Mutational analysis of a minibinder against Bartonella (3S)-malyl-CoA thioesterase

The target was (3S)-malyl-CoA thioesterase from Bartonella.

Target sequence: MIENVPFCGEFIGHVHHLFARVYFADTDFTGVVYHARYLEFLERGRSEFIRLSLRNHKELANGEQSEKSGWVVHKMAISYHKSAHFDDILNIRTSIIKMGGARLVMAQKIFREDVLLVSAEVQLALVNSQGFPQRIPDEFIESWNVMIAGK

Starting binder sequence: MEKVKEVFENLDLEQLEALRDVLQDMYDNAEDQDDEDLEAGLEIIGLVMGFPDMAEEIDDAAGENGDIEAQIEVIEKMLELIEERIEELRQ

Co-folded model of the target and the binder:
């Protein structure tokens, strides 16, 4: 069913899709994914979204990495709708809701096929190596503004 | 504002310039943001400054009227204070 998917996931429209299989290490003894493990799946989705969406801005990506800037979660609201089990294939979907107020707001959902398992709203701030907030670069804003729904 | 000024006095030039850039961006784009966006930005800045209640204290001072306008005025004041401190450090 899921064949030839890129390692870093792929955009379908403005929504990034990352596929991951549930392994025993992700589950408790009943074969159910432990709720904290979903945070790691979501984080991988955000990381690959950011990596792929900024690929066309090599100079900014290199400069930002050399300055040791990073994205940190300011707030997260997460809802657990249905359980995932060992050997399920998860589709982690990530999109941008908006930018403003010194943060990036993302929507994330985890599906098994057509079934919604988890949904989240995540607010991310850009910080330097000392944890101090940084302005989101204009080139990032330009790349991501075209992805915001209803814009 | 007295607490904000004390915090700025303890920041180095690089930190002040980064914070000024964030505040300026919030101010320049205020017409495209609602009060939730400005409040979130002030919450983030407050946490870094060791002033976690800053956004709430601004809302309390503004009362029930003019929440976004009060937030913009505070951002303007913070920009004045931070520019003064930056200039002091550059002399």
């Amino acid at each position: 069913m899921i064949e030839n998917v890129p390692f870093c996931g792929e955009f379908i429209g403005h929504v990034h899709h990352l596929f991951a299989r549930v392994y025993f290490a992700d589950t408790d003894f009943t074969g159910v994914v432990y709720h904290a493990r979903y945070l790691e799946f979501l984080e991988r989705g955000r990381s690959e979204f950011i990596r792929l969406s900024l690929r066309n801005h090599k100079e900014l990506a290199n400069g930002e990495q050399s300055e040791k800037s990073g994205w940190v979660v300011h707030k997260m609201a997460i809802s657990y709708h249905k359980s995932a089990h060992f050997d399920d294939i998860l589709n982690i979907r990530t999109s941008i809701i908006k930018m403003g107020g010194a943060r990036l707001v993302m929507a994330q959902k985890i599906f098994r096929e057509d079934v919604l398992l988890v949904s989240a709203e995540v607010q991310l701030a850009l910080v330097n190596s000392q944890g101090f907030p940084q302005r989101i670069p204009d080139e990032f804003i330009e790349s991501w503004n075209v992805m915001i729904a209803g814009k | 504002m007295e607490k904000v000024k004390e915090v700025f006095e303890n920041l180095d030039l690089e930190q002040l310039e980064a914070l000024r850039d964030v505040l300026q961006d919030m101010y320049d784009n205020a017409e495209d943001q609602d009060d939730e966006d400005l409040e979130a930005g002030l919450e983030i800045i407050g946490l870094v400054m060791g002033f976690p209640d800053m956004a709430e204290e601004i809302d309390d001072a503004a009362g029930e009227n003019g929440d976004i306008e009060a937030q913009i005025e505070v951002i303007e004041k913070m920009l004045e204070l931070i520019e003064e401190r930056i200039e002091e450090l550059r002399q």

All structures and changes in binding described here are computed predictions, and none was measured.

The first variant, L11A, was predicted to be neutral relative to the starting design. Leu11, in a binder loop, had rested against target Phe132, whereas alanine made no consistent target contact. The binder shifted, losing some packing but gaining contacts that included its Val22 against Phe132 and a salt bridge from its Asp34 to target Arg103. These may have offset the loss. The starting design remained the parent.

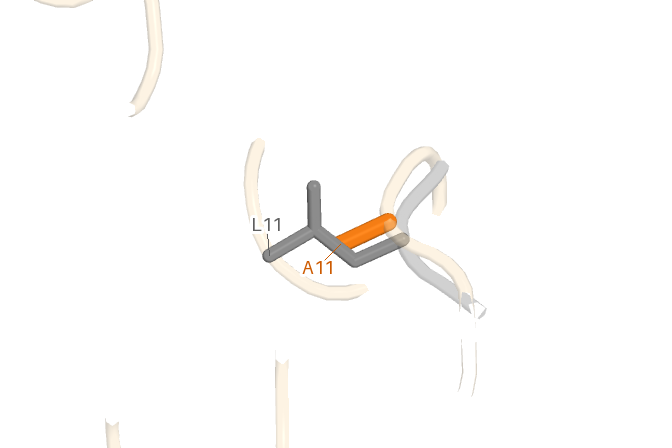
L11A, with the old binder overlaid on the new pose, the old side chain gray and the new one orange; target residues, blue in other close-ups, are too distant to be drawn. Throughout, dashed lines are the polar contacts of just the one model drawn; the text follows the consensus of the predictions, so the two can differ.

G41A, in binder helix 3, was predicted to weaken binding. Gly41 had formed a backbone-to-backbone hydrogen bond with Gly101 in a target loop. Alanine lacked this bond and only grazed target Ala102 and Arg103. The methyl group probably disturbed the close approach of the backbones without supplying useful packing in return, and the mutation was dropped.

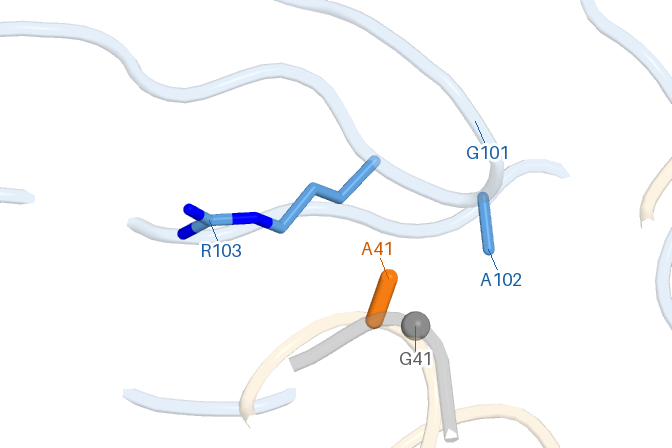
G41A, with target Gly101, Ala102 and Arg103.

D37I/A40Q was a far poorer predicted binder and was discarded. In the parent's helix 3, Asp37 formed salt bridges with target Lys98 and Arg103, and Ala40 lay against that same arginine. The variant could not be placed reliably on the target. Removing an acid from this basic patch was a plausible cause, although crowding by the longer glutamine could also have contributed.

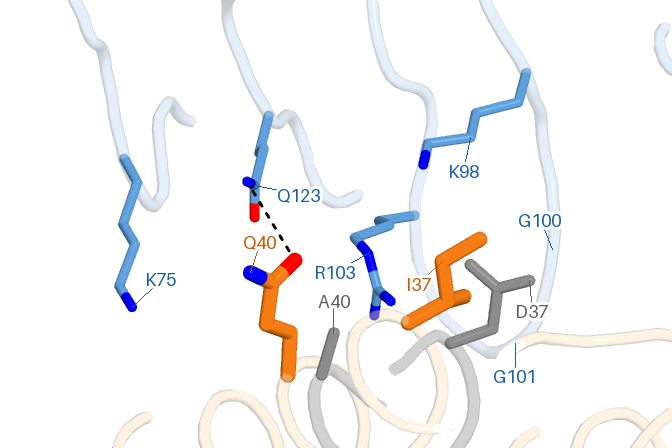
D37I/A40Q, with target residues including Lys98, Gly101 and Arg103.

E36M also underperformed severely in silico. Binder Glu36, in helix 3, had made only marginal contact with target Lys98 and Arg103, yet methionine left the complex without a dependable arrangement. Such light contacts did not explain so large an effect. The glutamate may have helped through longer-range attraction to the basic patch, and it was retained.

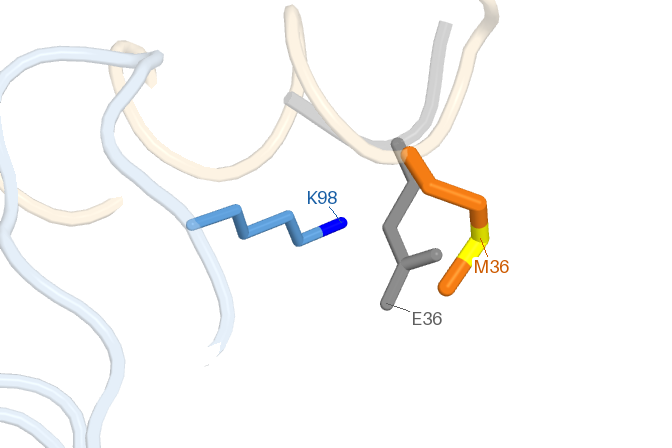
E36M, overlaid on the parent's pose, with target Lys98.

D37R was predicted to be strongly deleterious and was rejected. It reversed the charge of the binder aspartate that paired with target Lys98 and Arg103, and no credible binding mode emerged. Arginine would be expected to repel both residues. As a single mutation, it gave more direct support than D37I/A40Q for keeping an acid at position 37.

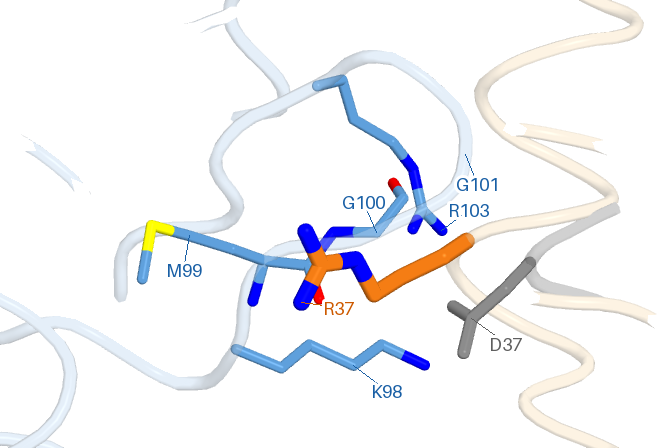
D37R, overlaid on the parent's pose, with target Lys98, Met99, Gly100, Gly101 and Arg103.

L47R was predicted to strengthen binding. Leu47, in binder helix 3, had scarcely reached His74 on a target strand, whereas arginine formed a hydrogen bond with it. The longer side chain and its polar tip apparently turned a little-used position into a productive contact. This variant became the parent.

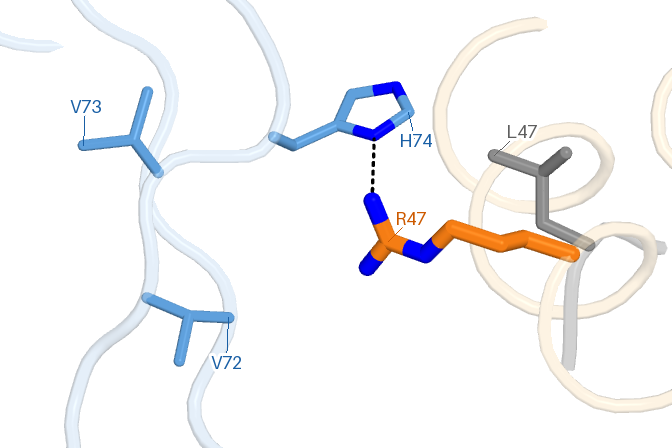
L47R, with target Val72, Val73 and His74.

Against this new parent, E43K/V48D was a much poorer predicted binder. In binder helix 3, Glu43 had made a hydrogen bond to target His74 and a salt bridge to target Lys75, while Val48 had covered target Phe132 and Pro133. The variant had no well-defined bound position and was set aside. Either mutation could have been responsible, since one put a positive charge beside a lysine and the other put a carboxylate against a nonpolar surface.

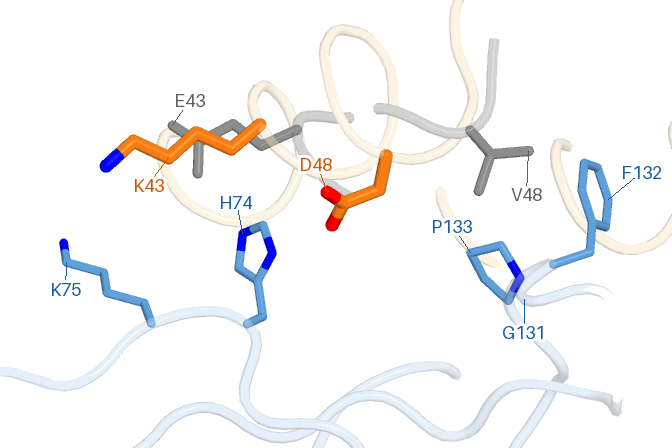
E43K/V48D, with target His74, Lys75, Gly131, Phe132 and Pro133.

D37V/G41A was predicted to weaken binding greatly and was not kept. Valine could not reproduce the salt bridges from binder Asp37 to target Lys98 and Arg103, and alanine at position 41 had earlier cost the backbone hydrogen bond to target Gly101. The modelled placement was again unreliable. The result agreed with previous variants at both positions, but the share due to each mutation was unresolved.

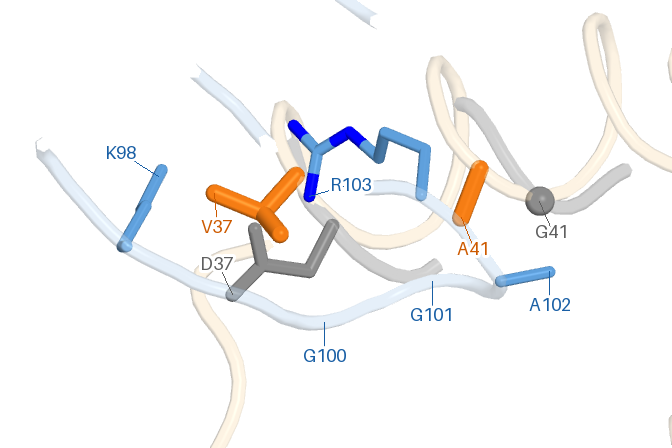
D37V/G41A, overlaid on the parent's pose, with target Lys98 and Gly100 through Arg103.

Q15N/A18S, in binder helix 2, outperformed the parent in silico. Asn15 preserved the glutamine's hydrogen bond to target Gln130 and its packing against target Phe132, and added a hydrogen bond to target Asn128. Ala18 had only brushed target Pro133, whereas Ser18 hydrogen-bonded to that residue's backbone. Binder Asp37 also gained contact with target Gly100. Short polar side chains seemed well matched to the amides and backbone of this target loop, although neither mutation was tested alone. Both were carried forward with L47R.

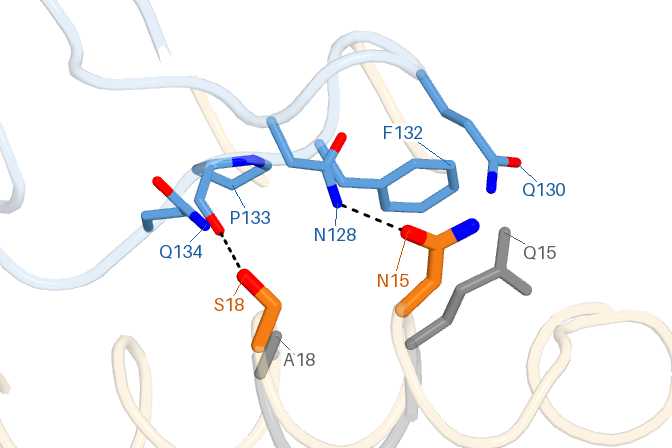
Q15N/A18S, with target Asn128, Gln130, Phe132, Pro133 and Gln134.

N15Q/R47Y underperformed the updated parent by a wide margin in silico. The restored Gln15 still touched target Phe132 but made no hydrogen bond to target Asn128 or Gln130. Tyr47 leaned against target His74 without the hydrogen bond that arginine had supplied. Elsewhere, binder Ile44 exchanged target Pro133 for Arg103, and binder Met49 gained contact with target Phe132 and Pro133. The added packing apparently did not make up for polar contacts lost at both mutated sites, and the parent was retained.

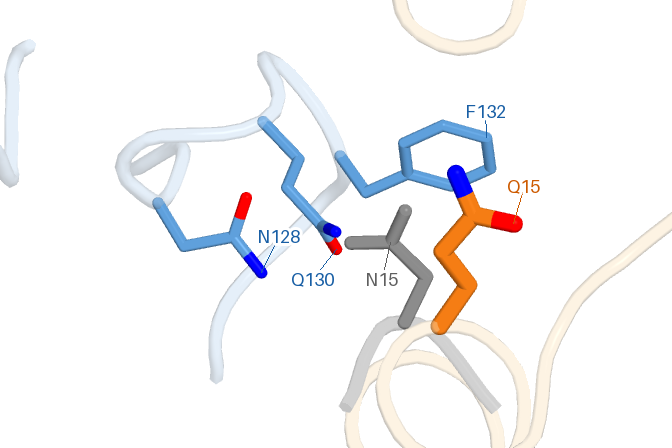
N15Q, with target Asn128, Gln130 and Phe132.

I44L was predicted to be deleterious and was not adopted. In the parent, Ile44 projected from helix 3 to meet target His74, Ala102, Ala125 and Pro133, spanning strands and loops. Leucine kept only His74 and Ala125. The binder also lost the Gly41 hydrogen bond to target Gly101 and the Asp37 contact with target Gly100, although its Met26 and Gln33 gained contacts on that loop. Because leucine and isoleucine are similar in size and hydrophobicity, the difference pointed to side-chain shape.

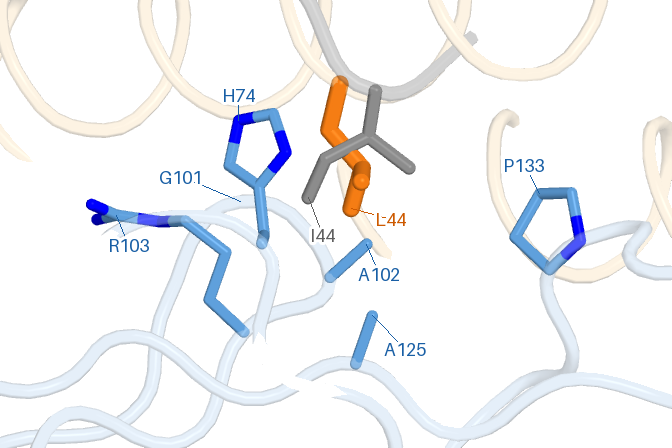
I44L, with target His74, Gly101, Ala102, Arg103, Ala125 and Pro133.

I44V was a far poorer predicted binder than the parent. Valine touched target His74 and Arg103 but no longer reached Ala102, Ala125 or Pro133. Binder Arg47 lost its hydrogen bond to His74 and binder Asp37 its contact with target Gly100, while binder Val22 picked up target Ala102 and Arg135. Valine branches like isoleucine but is a carbon shorter, suggesting that reach mattered as well as shape. The mutation was discarded.

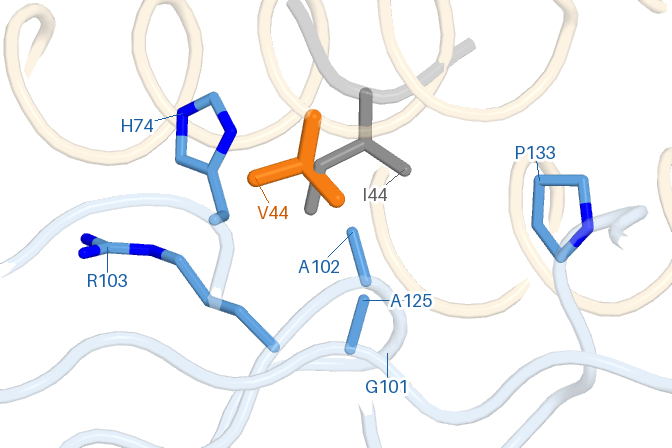
I44V, with target residues including His74, Ala102, Arg103 and Pro133.

I44S was likewise predicted to weaken binding sharply. Serine contacted only target His74, and the hydrogen bonds made by binder Gly41 and Arg47 both disappeared. New packing by binder Val22, Met26 and Asp37 evidently did not compensate. A small polar side chain probably left this largely nonpolar site underfilled. Ile44 stayed in the parent, every replacement having lost its contacts with target Ala102 and Pro133.

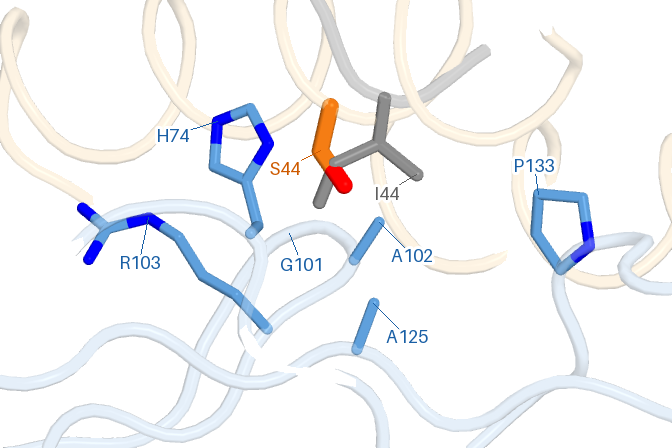
I44S, with target residues including His74, Ala102, Ala125 and Pro133.

L11I/E36Q was predicted to be neutral, leaving the parent unchanged. In the binder loop, Ile11 lay against target Phe132 as leucine had. Glu36, which in this parent formed a salt bridge with target Lys98, became a glutamine that only skimmed target Arg103, and binder Val22 gained contact with target Arg135. The salt bridge thus appeared dispensable in this setting. Loss of charge alone may therefore not explain E36M, and retaining a polar side chain may have mattered, although the two variants also had different parents.

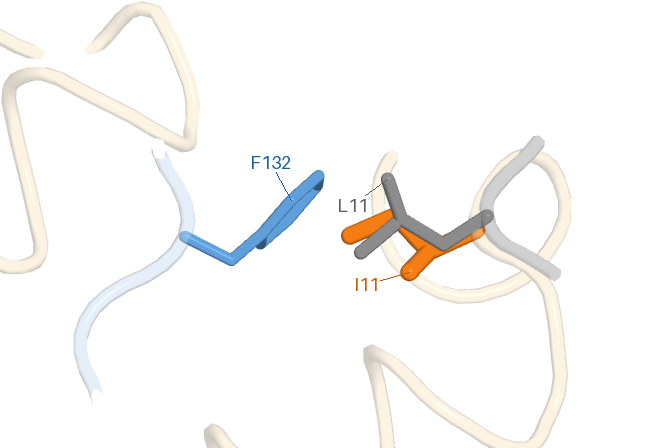
L11I, with target Phe132.

Q33Y/G41M was predicted to be beneficial. Gln33, in a binder loop, had made only glancing contact with target Gly100 and Gly101, whereas tyrosine settled against target Gly101, Ala102 and Arg135. Met41 gave up the glycine's backbone hydrogen bond and packed against target Ala102 and Pro133. The binder shifted, so that its Leu11 left target Phe132 and its Asn15 lost the hydrogen bonds to target Asn128 and Gln130. Binder Ser18 took over both partners, and binder Glu14 also bonded to Gln130.

The larger side chains seemed to support a different fit with more packing. Methionine may have repaid the lost hydrogen bond in a way that alanine could not, but its contribution was not separated from that of tyrosine. The variant became the parent.

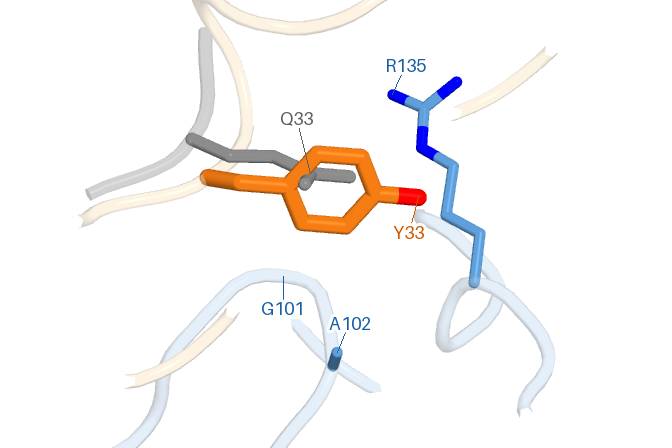
Q33Y, with the old binder overlaid on the new pose and target Gly101, Ala102 and Arg135 shown.

D34I/E43R was predicted to be highly deleterious. Asp34, in a binder loop, had formed a salt bridge with target Arg103, while binder Glu43 had engaged target His74 and Lys75. Neither replacement held a persistent target contact. The binder moved again, recovering the earlier contacts of Leu11 and Asn15 and losing the newer hydrogen bonds of Glu14 and Ser18. Poorer charge complementarity was the likely cause, though it could not be assigned to either mutation alone, and both were rejected.

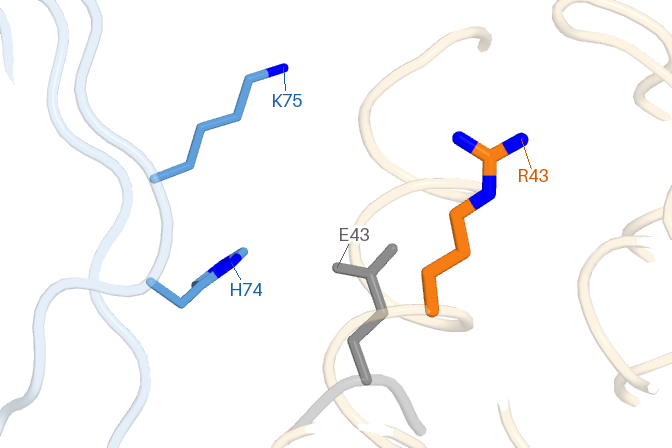
E43R, with target His74 and Lys75.

The best design overall carried Q15N/A18S/Q33Y/G41M/L47R. It was a far better predicted binder than the starting design, and its interface was modelled with confidence.

Final binder sequence: MEKVKEVFENLDLENLESLRDVLQDMYDNAEDYDDEDLEAMLEIIGRVMGFPDMAEEIDDAAGENGDIEAQIEVIEKMLELIEERIEELRQ

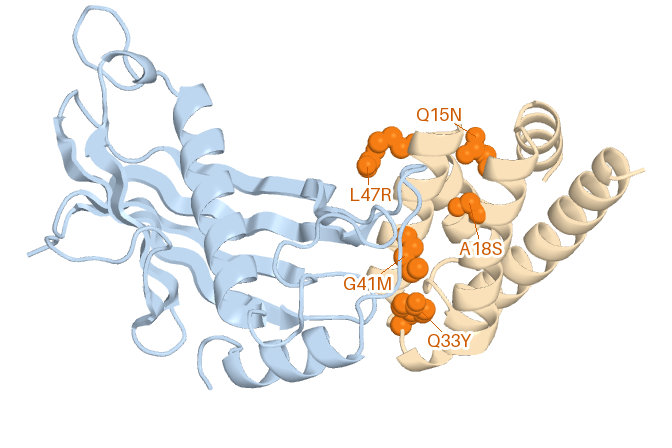
The final complex, with the target pale blue, the binder pale orange and the side chains that differ from the start shown as orange spheres.

Taken together, the predictions favored a binder with closely fitted nonpolar contacts flanked by acidic and hydrogen-bonding residues. Helix 3 carried much of the interface. Isoleucine was preferred at binder position 44, where it finally lay against target His74 and Pro133. Binder Leu19, Val22, Ile45 and Val48 provided further nonpolar cover for target Phe132 and Pro133. Tyr33 and Met41 were favored as a pair, bringing aromatic and flexible hydrophobic side chains to the surface around target Ala102.

The basic side of the site favored acids, most clearly binder Asp37, which joined Asp34 and Glu36 near target Lys98 and Arg103. Binder Glu43 complemented target Lys75, although it and Asp34 were changed only alongside other mutations. Hydrogen-bonding side chains were favored at the margins, with arginine at position 47 facing target His74 and the Asn15/Ser18 pair near target Asn128 and Gln130, where serine held those bonds in the final model.

The predictions argued against replacing Ile44 with leucine or a smaller residue, placing alanine at position 41, or putting methionine at position 36, where glutamine appeared tolerable. They also disfavored variants with basic or hydrophobic residues in place of the interface acids. With less certainty, because the mutations came in pairs, they discouraged an acid at position 48 and tyrosine at position 47.